The target is an SCP-2 sterol transfer family protein from Collinsella.

Target sequence: MRELFDARAVLFQSEDEGESLCIECAATREGGLAVLQESDGPLTLWCFEESPHRIETEVAPEDMGALLVHFRADNAGMLPAMLRMRFTGHESGQRIRRMLRGLQVPYRVYENAPVR

Starting nanobody, numbered sequentially along the chain: EVQLVESGGGLVQAGGSLRLSCAASGRTGSPSLYGWFRQAPGKERTFVARIRNGDGSTYYADSVKGRFTISRDNAKNTVYLQMNSLKPEDTAIYYCAAATETDEYDFTVYWGQGTQVTVSS

In silico complex, binder last:
């Protein structure tokens, strides 16, 4: 088995009036998918009482099957570029999670602060 | 989808008080957060106060603690900012903000058009 890809793509990036937001996705070394969203600024602090705030959505390698079929991708490494073509804008993270739910692809979310 | 209309701004002398109102309307479900930001001339917009719809908890910028009080009238879908002991440095355009949760991890934020508060010495 050849070493798995560590491909990346930026889905959205902005910096405006002291508020930054970056959303990117990557294939993991194990053959899964990660989508990282990080924001920093006064709006982030207002919403979460913590800044910076980080959200990471992960699909384990064993759960990638339906996603790869959906995109007609040979491996996870092809996905970041394909996702960048369909998912742009400040809501890219939630839109990807909505797609995963529609495809019945399990995912996990890690967050650097509790959501209340 | 959420519309916010501020009112109650104006000119007031230092040491005085003013109450801002923000009426929320729209077809989307109730926002989970309401609050206020302000922007002084030539400066970046900064947060002032926030109230959480569910439990009513509040969060204030240090510069206004003890002087400003945010509150909400559920029946009128209106958020208030009571501003006491006003100082010239409180002079700014005050913006109402509301946020709706999209999927537990994200918010969509809506802004009002702003109301001017001018504090003269």
């Amino acid at each position: 088995m050849r070493e798995l890809f560590d491909a990346r793509a930026v889905l959205f990036q902005s910096e405006d009036e002291g508020e930054s937001l970056c959303i990117e996705c990557a294939a993991t070394r194990e053959g899964g998918l990660a989508v990282l969203q990080e924001s920093d600024g006064p709006l982030t602090l207002w919403c979460f009482e913590e800044s910076p705030h980080r959200i990471e959505t992960e699909v384990a390698p064993e759960d990638m099957g339906a996603l790869l079929v959906h995109f007609r991708a040979d491996n996870a490494g092809m996905l970041p570029a394909m996702l960048r073509m369909r998912f742009t804008g400040h809501e890219s993270g939630q839109r990807i999670r909505r797609m995963l739910r529609g495809l019945q692809v399990p995912y996990r979310v890690y967050e650097n602060a509790p959501v209340r | 989808e959420v519309q916010l209309v501020e009112s109650g701004g104006g000119l007031v002398q230092a040491g005085g008080s003013l109450r801002l109102s923000c009426a929320a309307s729209g077809r989307t479900g109730s926002p989970s957060l309401y609050g206020w930001f302000r922007q002084a001339p030539g400066k970046e917009r900064t947060f002032v106060a926030r109230i959480r719809n569910g439990d009513g908890s509040t969060y204030y910028a240090d510069s206004v603690k003890g002087r400003f009080t945010i509150s909400r009238d559920n029946a009128k879908n209106t958020v208030y900012l009571q501003m006491n002991s006003l100082k010239p440095e409180d002079t700014a355009i005050y913006y109402c903000a509301a946020a709706t949760e999209t999927d537990e991890y994200d918010f969509t934020v809506y802004w009002g058009q702003g109301t001017q508060v001018t504090v003269s010495s």

Every structure and binding outcome here comes from computation, and none has been measured.

Would we expect the R50Y, Y105L, F107L mutant to bind less well than the starting nanobody? Yes, far weaker binding is predicted. The binder's Arg50 normally hydrogen-bonds to the backbone of target Trp46 and pairs with target Glu49. In CDR3, Tyr105 lies against target Ile55, Arg97, Val109 and Glu111, while Phe107 covers target Cys47 and Phe48. The mutant cannot be placed reliably, so the blame stays shared. The start remains the incumbent, the design that receives the next edits.

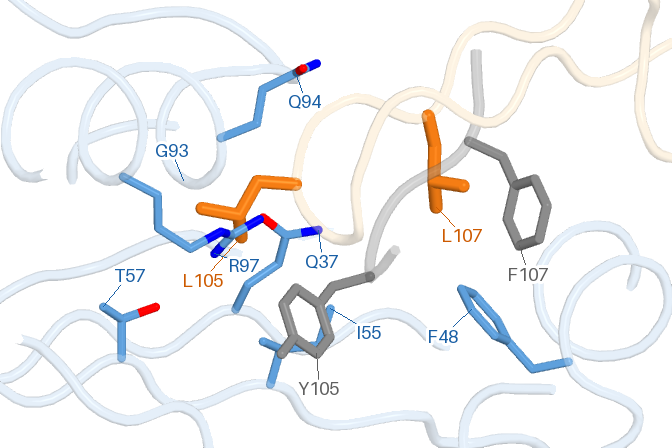
Y105L and F107L overlaid on the earlier pose near target Phe48, Ile55 and Arg97, with old side chains gray, new ones orange and target residues blue. Only one of the repeated predictions is pictured each time, with dashes for its possible hydrogen bonds; the text counts only contacts that most of the models share.

Are E104P, D106Y and T108E together positive, negative or null for affinity? Positive, by prediction. In CDR3, Asp106 gives up a hydrogen bond to target Gln37 and a salt bridge to target Arg97. Tyr106 instead rests against target His90, Glu91 and Gln94, hydrogen-bonding to the histidine. Pro104 only grazes the target and Glu108 makes no lasting contact, so the ring is a plausible but unproven cause. This mutant becomes the incumbent.

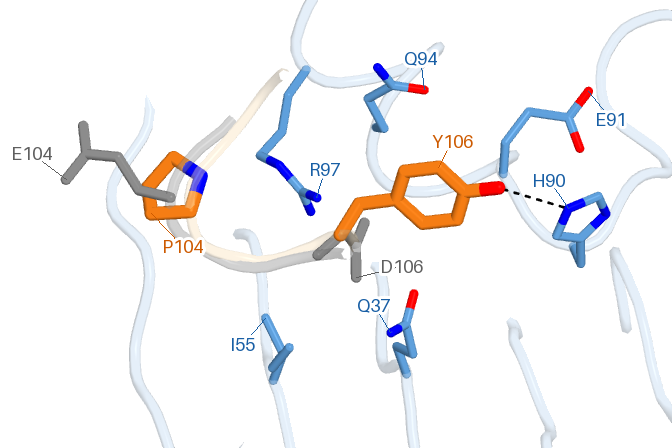
D106Y and E104P near target His90, Glu91, Gln94 and Arg97.

Does D103S leave binding unchanged? No, predicted binding falls sharply. Serine at this CDR3 position hydrogen-bonds to target Gln94 but cannot replace the aspartate's salt bridge to target Arg97. The binder's Tyr105 also loses touch with that arginine, suggesting that the charge pair organizes the surrounding loop.

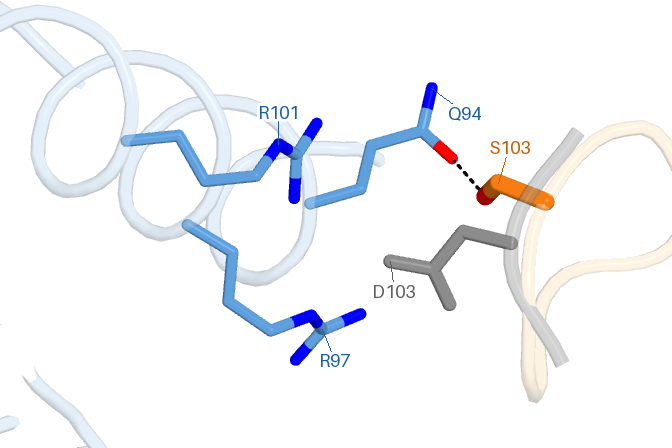
D103S beside target Gln94, Arg97 and Arg101.

Consider T102V, Y106D and V109P, all in CDR3. Do they raise, lower or preserve binding? They lower predicted binding greatly. Asp106 no longer reaches target His90 or Glu91, and binder position 109 shifts from target Leu43 to Trp46. The binder's Ala49 and Arg50 also lose their hydrogen bonds to that tryptophan, perhaps because proline reshapes the loop.

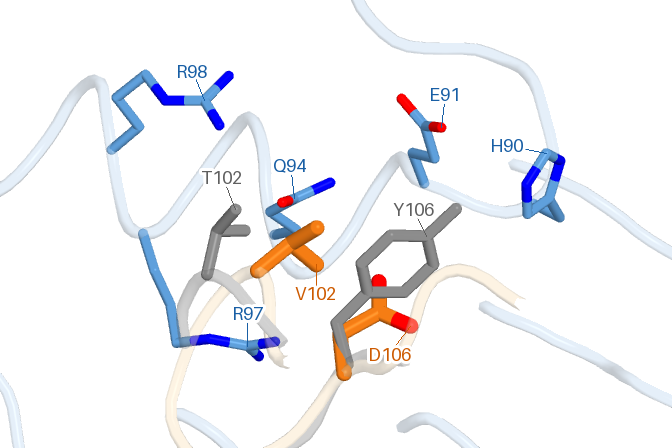
Y106D and T102V near target His90, Glu91 and Gln94.

Would we regret ordering L33M, A97F and V109Y together? Probably, since modelled binding is far worse. Leu33 in CDR1 and Ala97 in CDR3 normally touch target Trp46, while binder Val109 meets target Leu43. Larger side chains may crowd this helix, though no trustworthy complex emerges to show it.

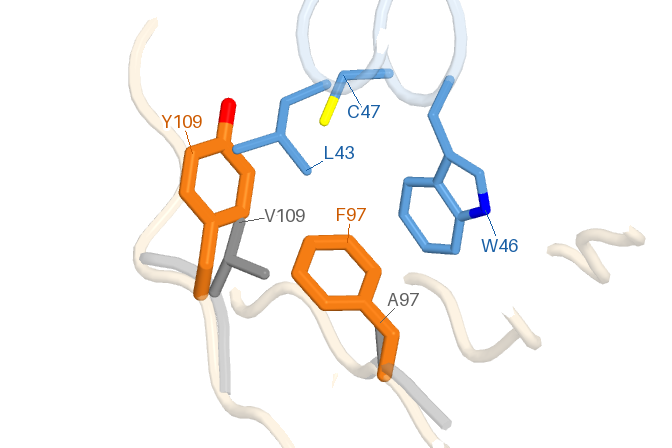
V109Y and A97F with target Leu43, Trp46 and Cys47.

Should we anticipate weaker binding from L33K, Y34R and P104V? Yes, the prediction is much weaker. Lys33 gains a salt bridge to target Glu49 and a hydrogen bond to the backbone of target Cys47. However, framework residues Phe37, Phe47 and Ala49 lose contacts with target Pro42, Leu45 and Trp46, respectively. The new polar contacts apparently cannot repay a disturbed framework fit.

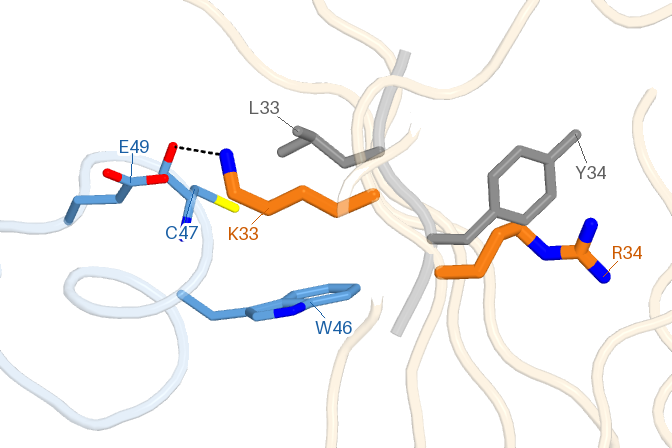
L33K and Y34R beside target Trp46, Cys47 and Glu49.

How do Y34F, P104I and Y106F rate for affinity: positive, negative or null? Negative, according to the model. Phe106 keeps the tyrosine's packing but lacks the hydroxyl for hydrogen bonding to target His90. Ile104 reaches target Val109, while binder Trp111 leaves target Leu43. The hydroxyl may matter, but this mutant does not isolate it.

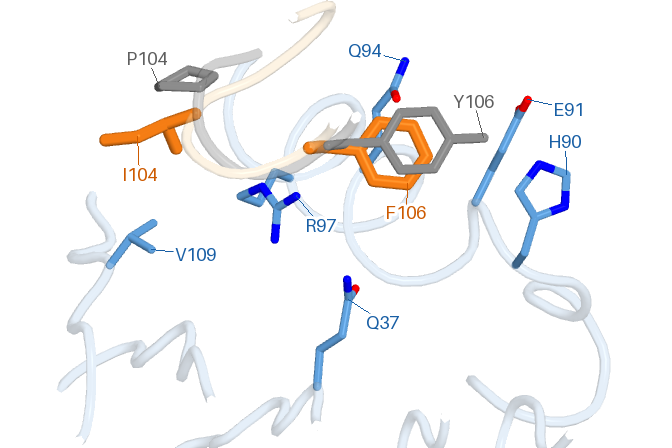
Y106F and P104I near target His90, Gln94 and Val109.

Is binding the same after L33R, Y59F and A98Q? No, it is predicted to drop. Phe59 in CDR2 preserves the packing against target Leu45 and Glu49. Arg33 hydrogen-bonds to the backbone of target Trp46 and Cys47, but binder Ala49 and Arg50 lose their bonds to that tryptophan, seemingly a poor exchange.

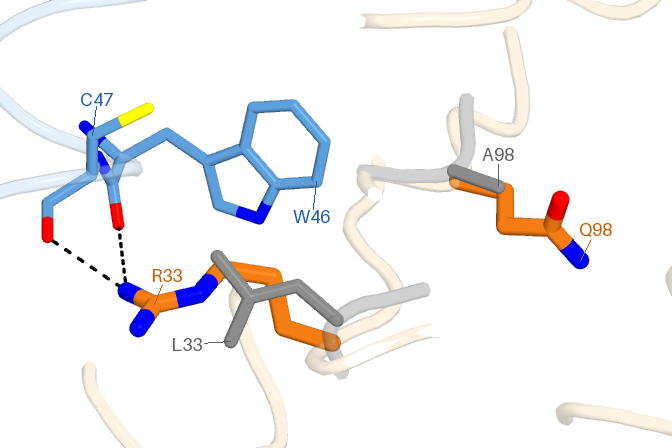
L33R and A98Q beside target Trp46 and Cys47.

Take T102I alone. Does it raise, lower or preserve binding? It raises predicted binding. The CDR3 threonine's hydrogen bond to target Gln94 gives way to packing against the same residue. A hydrogen bond that competes with water can be worth little, so burying more nonpolar surface may pay better here. Ile102 joins the incumbent.

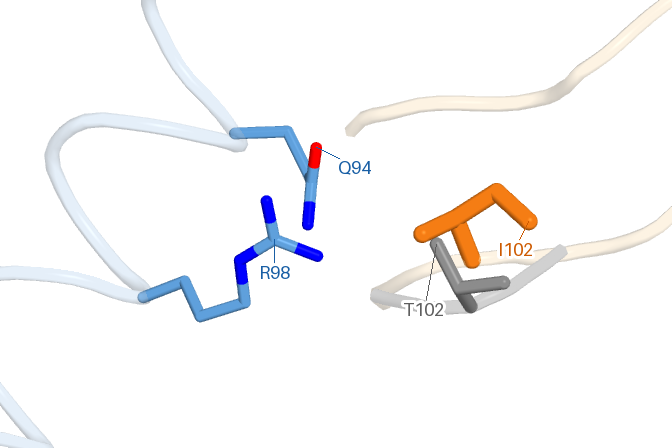
T102I beside target Gln94 and Arg98.

Is the N53R, G56S, Y105W mutant an order we would regret? No, computed binding improves. Trp105 meets the same target residues as the tyrosine, Ile55, Arg97, Val109 and Glu111, and its larger ring may cover them more fully. Neither CDR2 edit makes a steady contact, although neighbouring Arg52 regains a salt bridge to target Glu49, so they may help indirectly. All three edits carry forward.

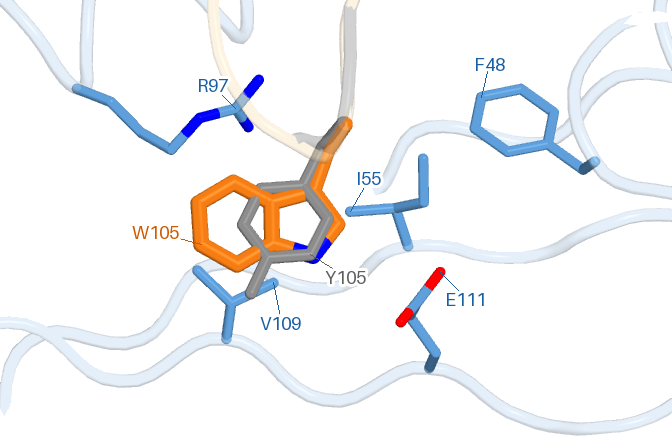
Y105W among target Ile55, Arg97, Val109 and Glu111.

Would we expect R50L, D103E and W105F to weaken the incumbent's binding? Yes, a large loss is predicted. No dependable pose results, so we reason from chemistry: leucine cannot reproduce Arg50's polar bonds to target Trp46 and Glu49, glutamate lengthens the partner of target Arg97, and phenylalanine offers less surface than tryptophan.

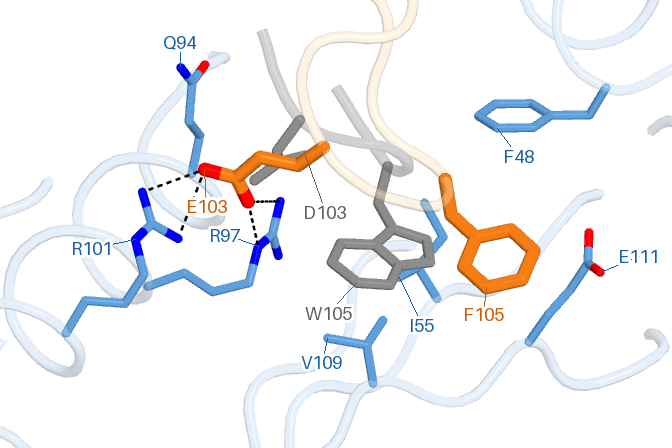
W105F and D103E near target Ile55, Gln94 and Arg97.

Do L33G, Y59F and D103E count as positive, negative or null? Strongly negative for predicted affinity, with the binder's placement uncertain. Glycine removes the side chain that touches target Trp46, and Glu103 may fit target Arg97 poorly despite keeping its charge. We cannot separate these effects.

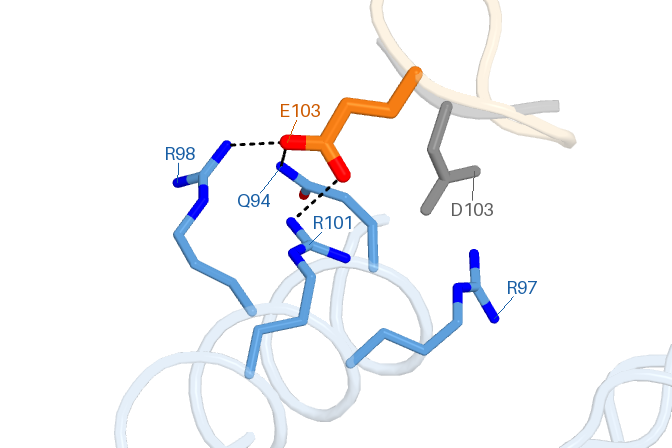
D103E with target Gln94, Arg97, Arg98 and Arg101.

Do G35L, R50L and W105Y leave binding as it is? No, modelled binding drops steeply, and no convincing complex forms. Tyr105 is tolerated in earlier incumbents, so suspicion falls on losing Arg50 and on adding bulk at CDR1's Gly35, just beside target Trp46.

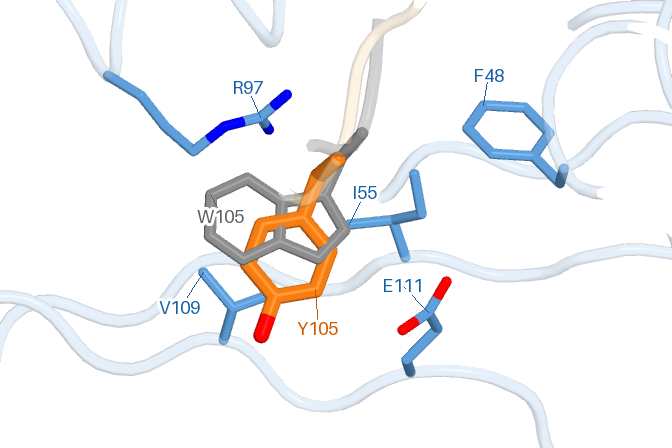
W105Y among target Phe48, Ile55, Arg97 and Val109.

Now consider Y34L, P104A and F107Q. Is binding raised, lowered or preserved? Greatly lowered, the model says. Binder positions 34 and 104 have only glancing contacts to begin with, whereas Phe107 sits against target Cys47 and Phe48. Polar Gln107 abandons that hydrophobic patch, the likeliest cause, and binder Arg50 loses its hydrogen bond to the target backbone.

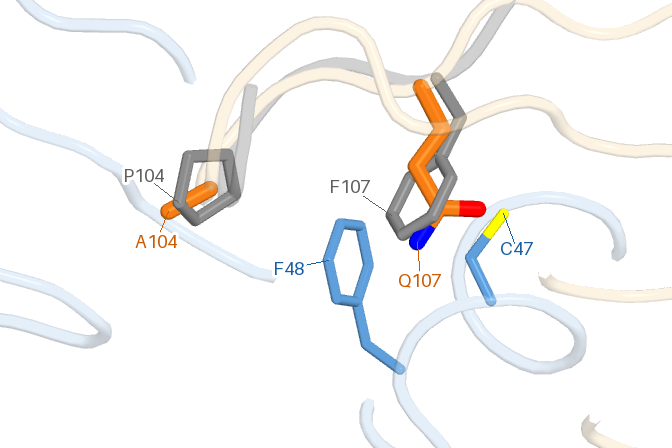
F107Q and P104A near target Cys47 and Phe48.

Would ordering G35P, R50T and A99L be cause for regret? Probably, as predicted binding is much poorer. All three binder positions border target Trp46. Proline and leucine may crowd it, and threonine lacks arginine's reach and charge, but the pose is too uncertain to confirm either idea.

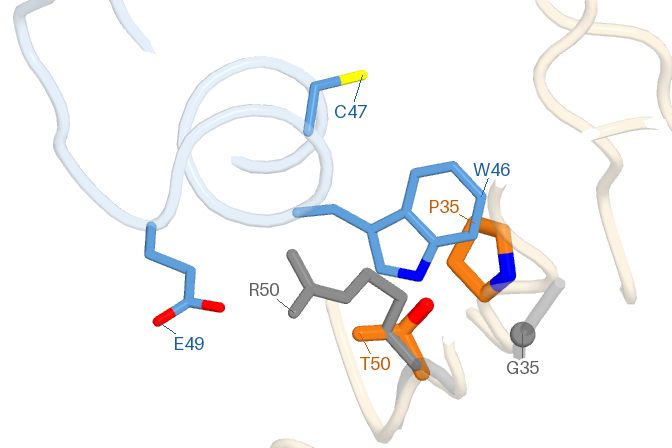
R50T and G35P overlaid on the earlier pose beside target Trp46, Cys47 and Glu49.

Should the G35L, I102V, D103E mutant bind less well than the incumbent? Yes, far weaker binding is expected, again without a reliable placement. Arg50 is retained this time, leaving crowding near target Trp46, reduced packing against target Gln94 and an altered salt bridge to target Arg97 as possible explanations.

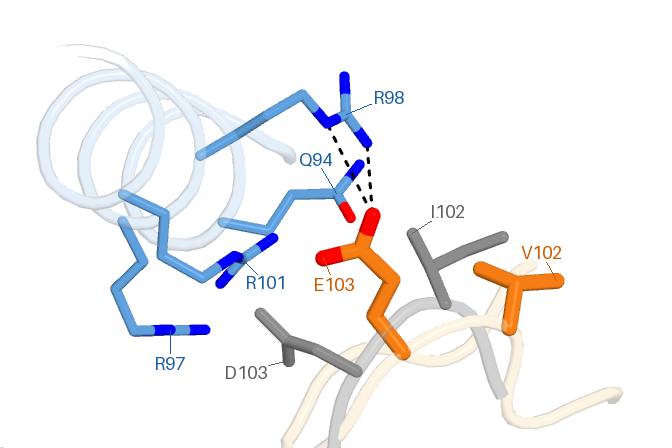
D103E and I102V near target Gln94, Arg97 and Arg98.

Is Y106K positive, negative or null for affinity? Strongly negative, by prediction. Lysine only brushes target His90, Glu91 and Gln94, and the hydrogen bond to the histidine disappears. Binder Phe37, Arg50 and Ile102 lose contacts too. Even with a glutamate nearby, positive charge seems a poor substitute for the tyrosine ring.

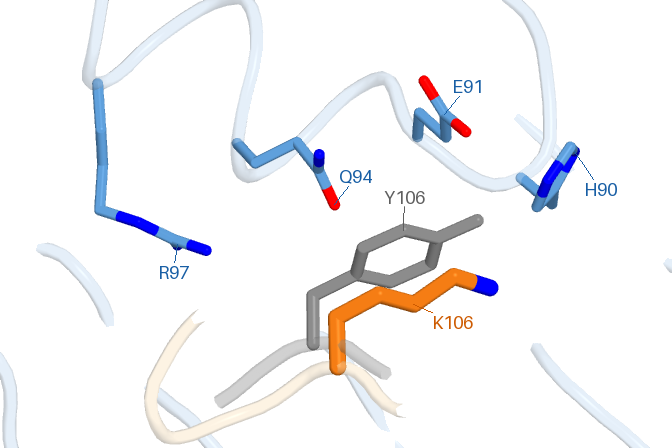
Y106K beside target His90, Glu91 and Gln94.

The best design overall carries N53R, G56S, T102I, E104P, Y105W, D106Y and T108E, and is predicted to bind far better than the start, with a confidently modelled interface.

Final sequence: EVQLVESGGGLVQAGGSLRLSCAASGRTGSPSLYGWFRQAPGKERTFVARIRRGDSSTYYADSVKGRFTISRDNAKNTVYLQMNSLKPEDTAIYYCAAATEIDPWYFEVYWGQGTQVTVSS

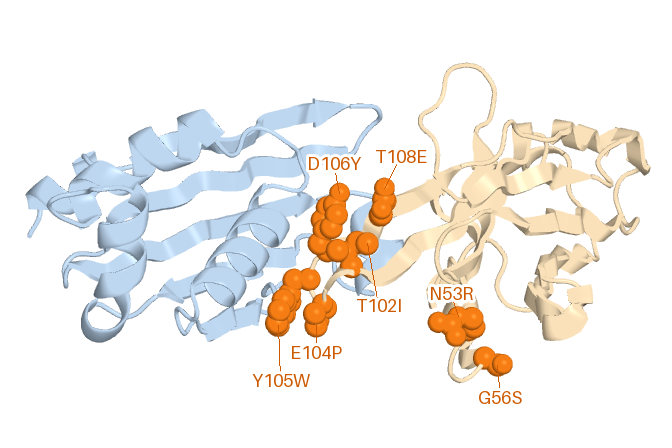
The whole final complex, with the target pale blue, the binder pale orange and side chains that differ from the start as orange spheres.

So what does this target want? Around its Leu43 and Trp46, the predictions favor a hydrophobic cradle of binder Leu33, Phe37, Phe47 and Val109, with Gly35, Ala97 and Ala99 kept small. They favor Arg50 for reaching both the target backbone and target Glu49, and Phe107 against target Cys47 and Phe48, although these preferences rest on contacts and combined edits.

Single edits give firmer support to Ile102 against target Gln94, Asp103 opposite target Arg97 and Tyr106 against target His90, while a large aromatic at binder position 105 also appears suitable. The predictions disfavor removing the charge at 103, replacing the ring at 106, crowding target Trp46, or gaining polar contacts at the expense of the existing hydrogen bonds to that tryptophan.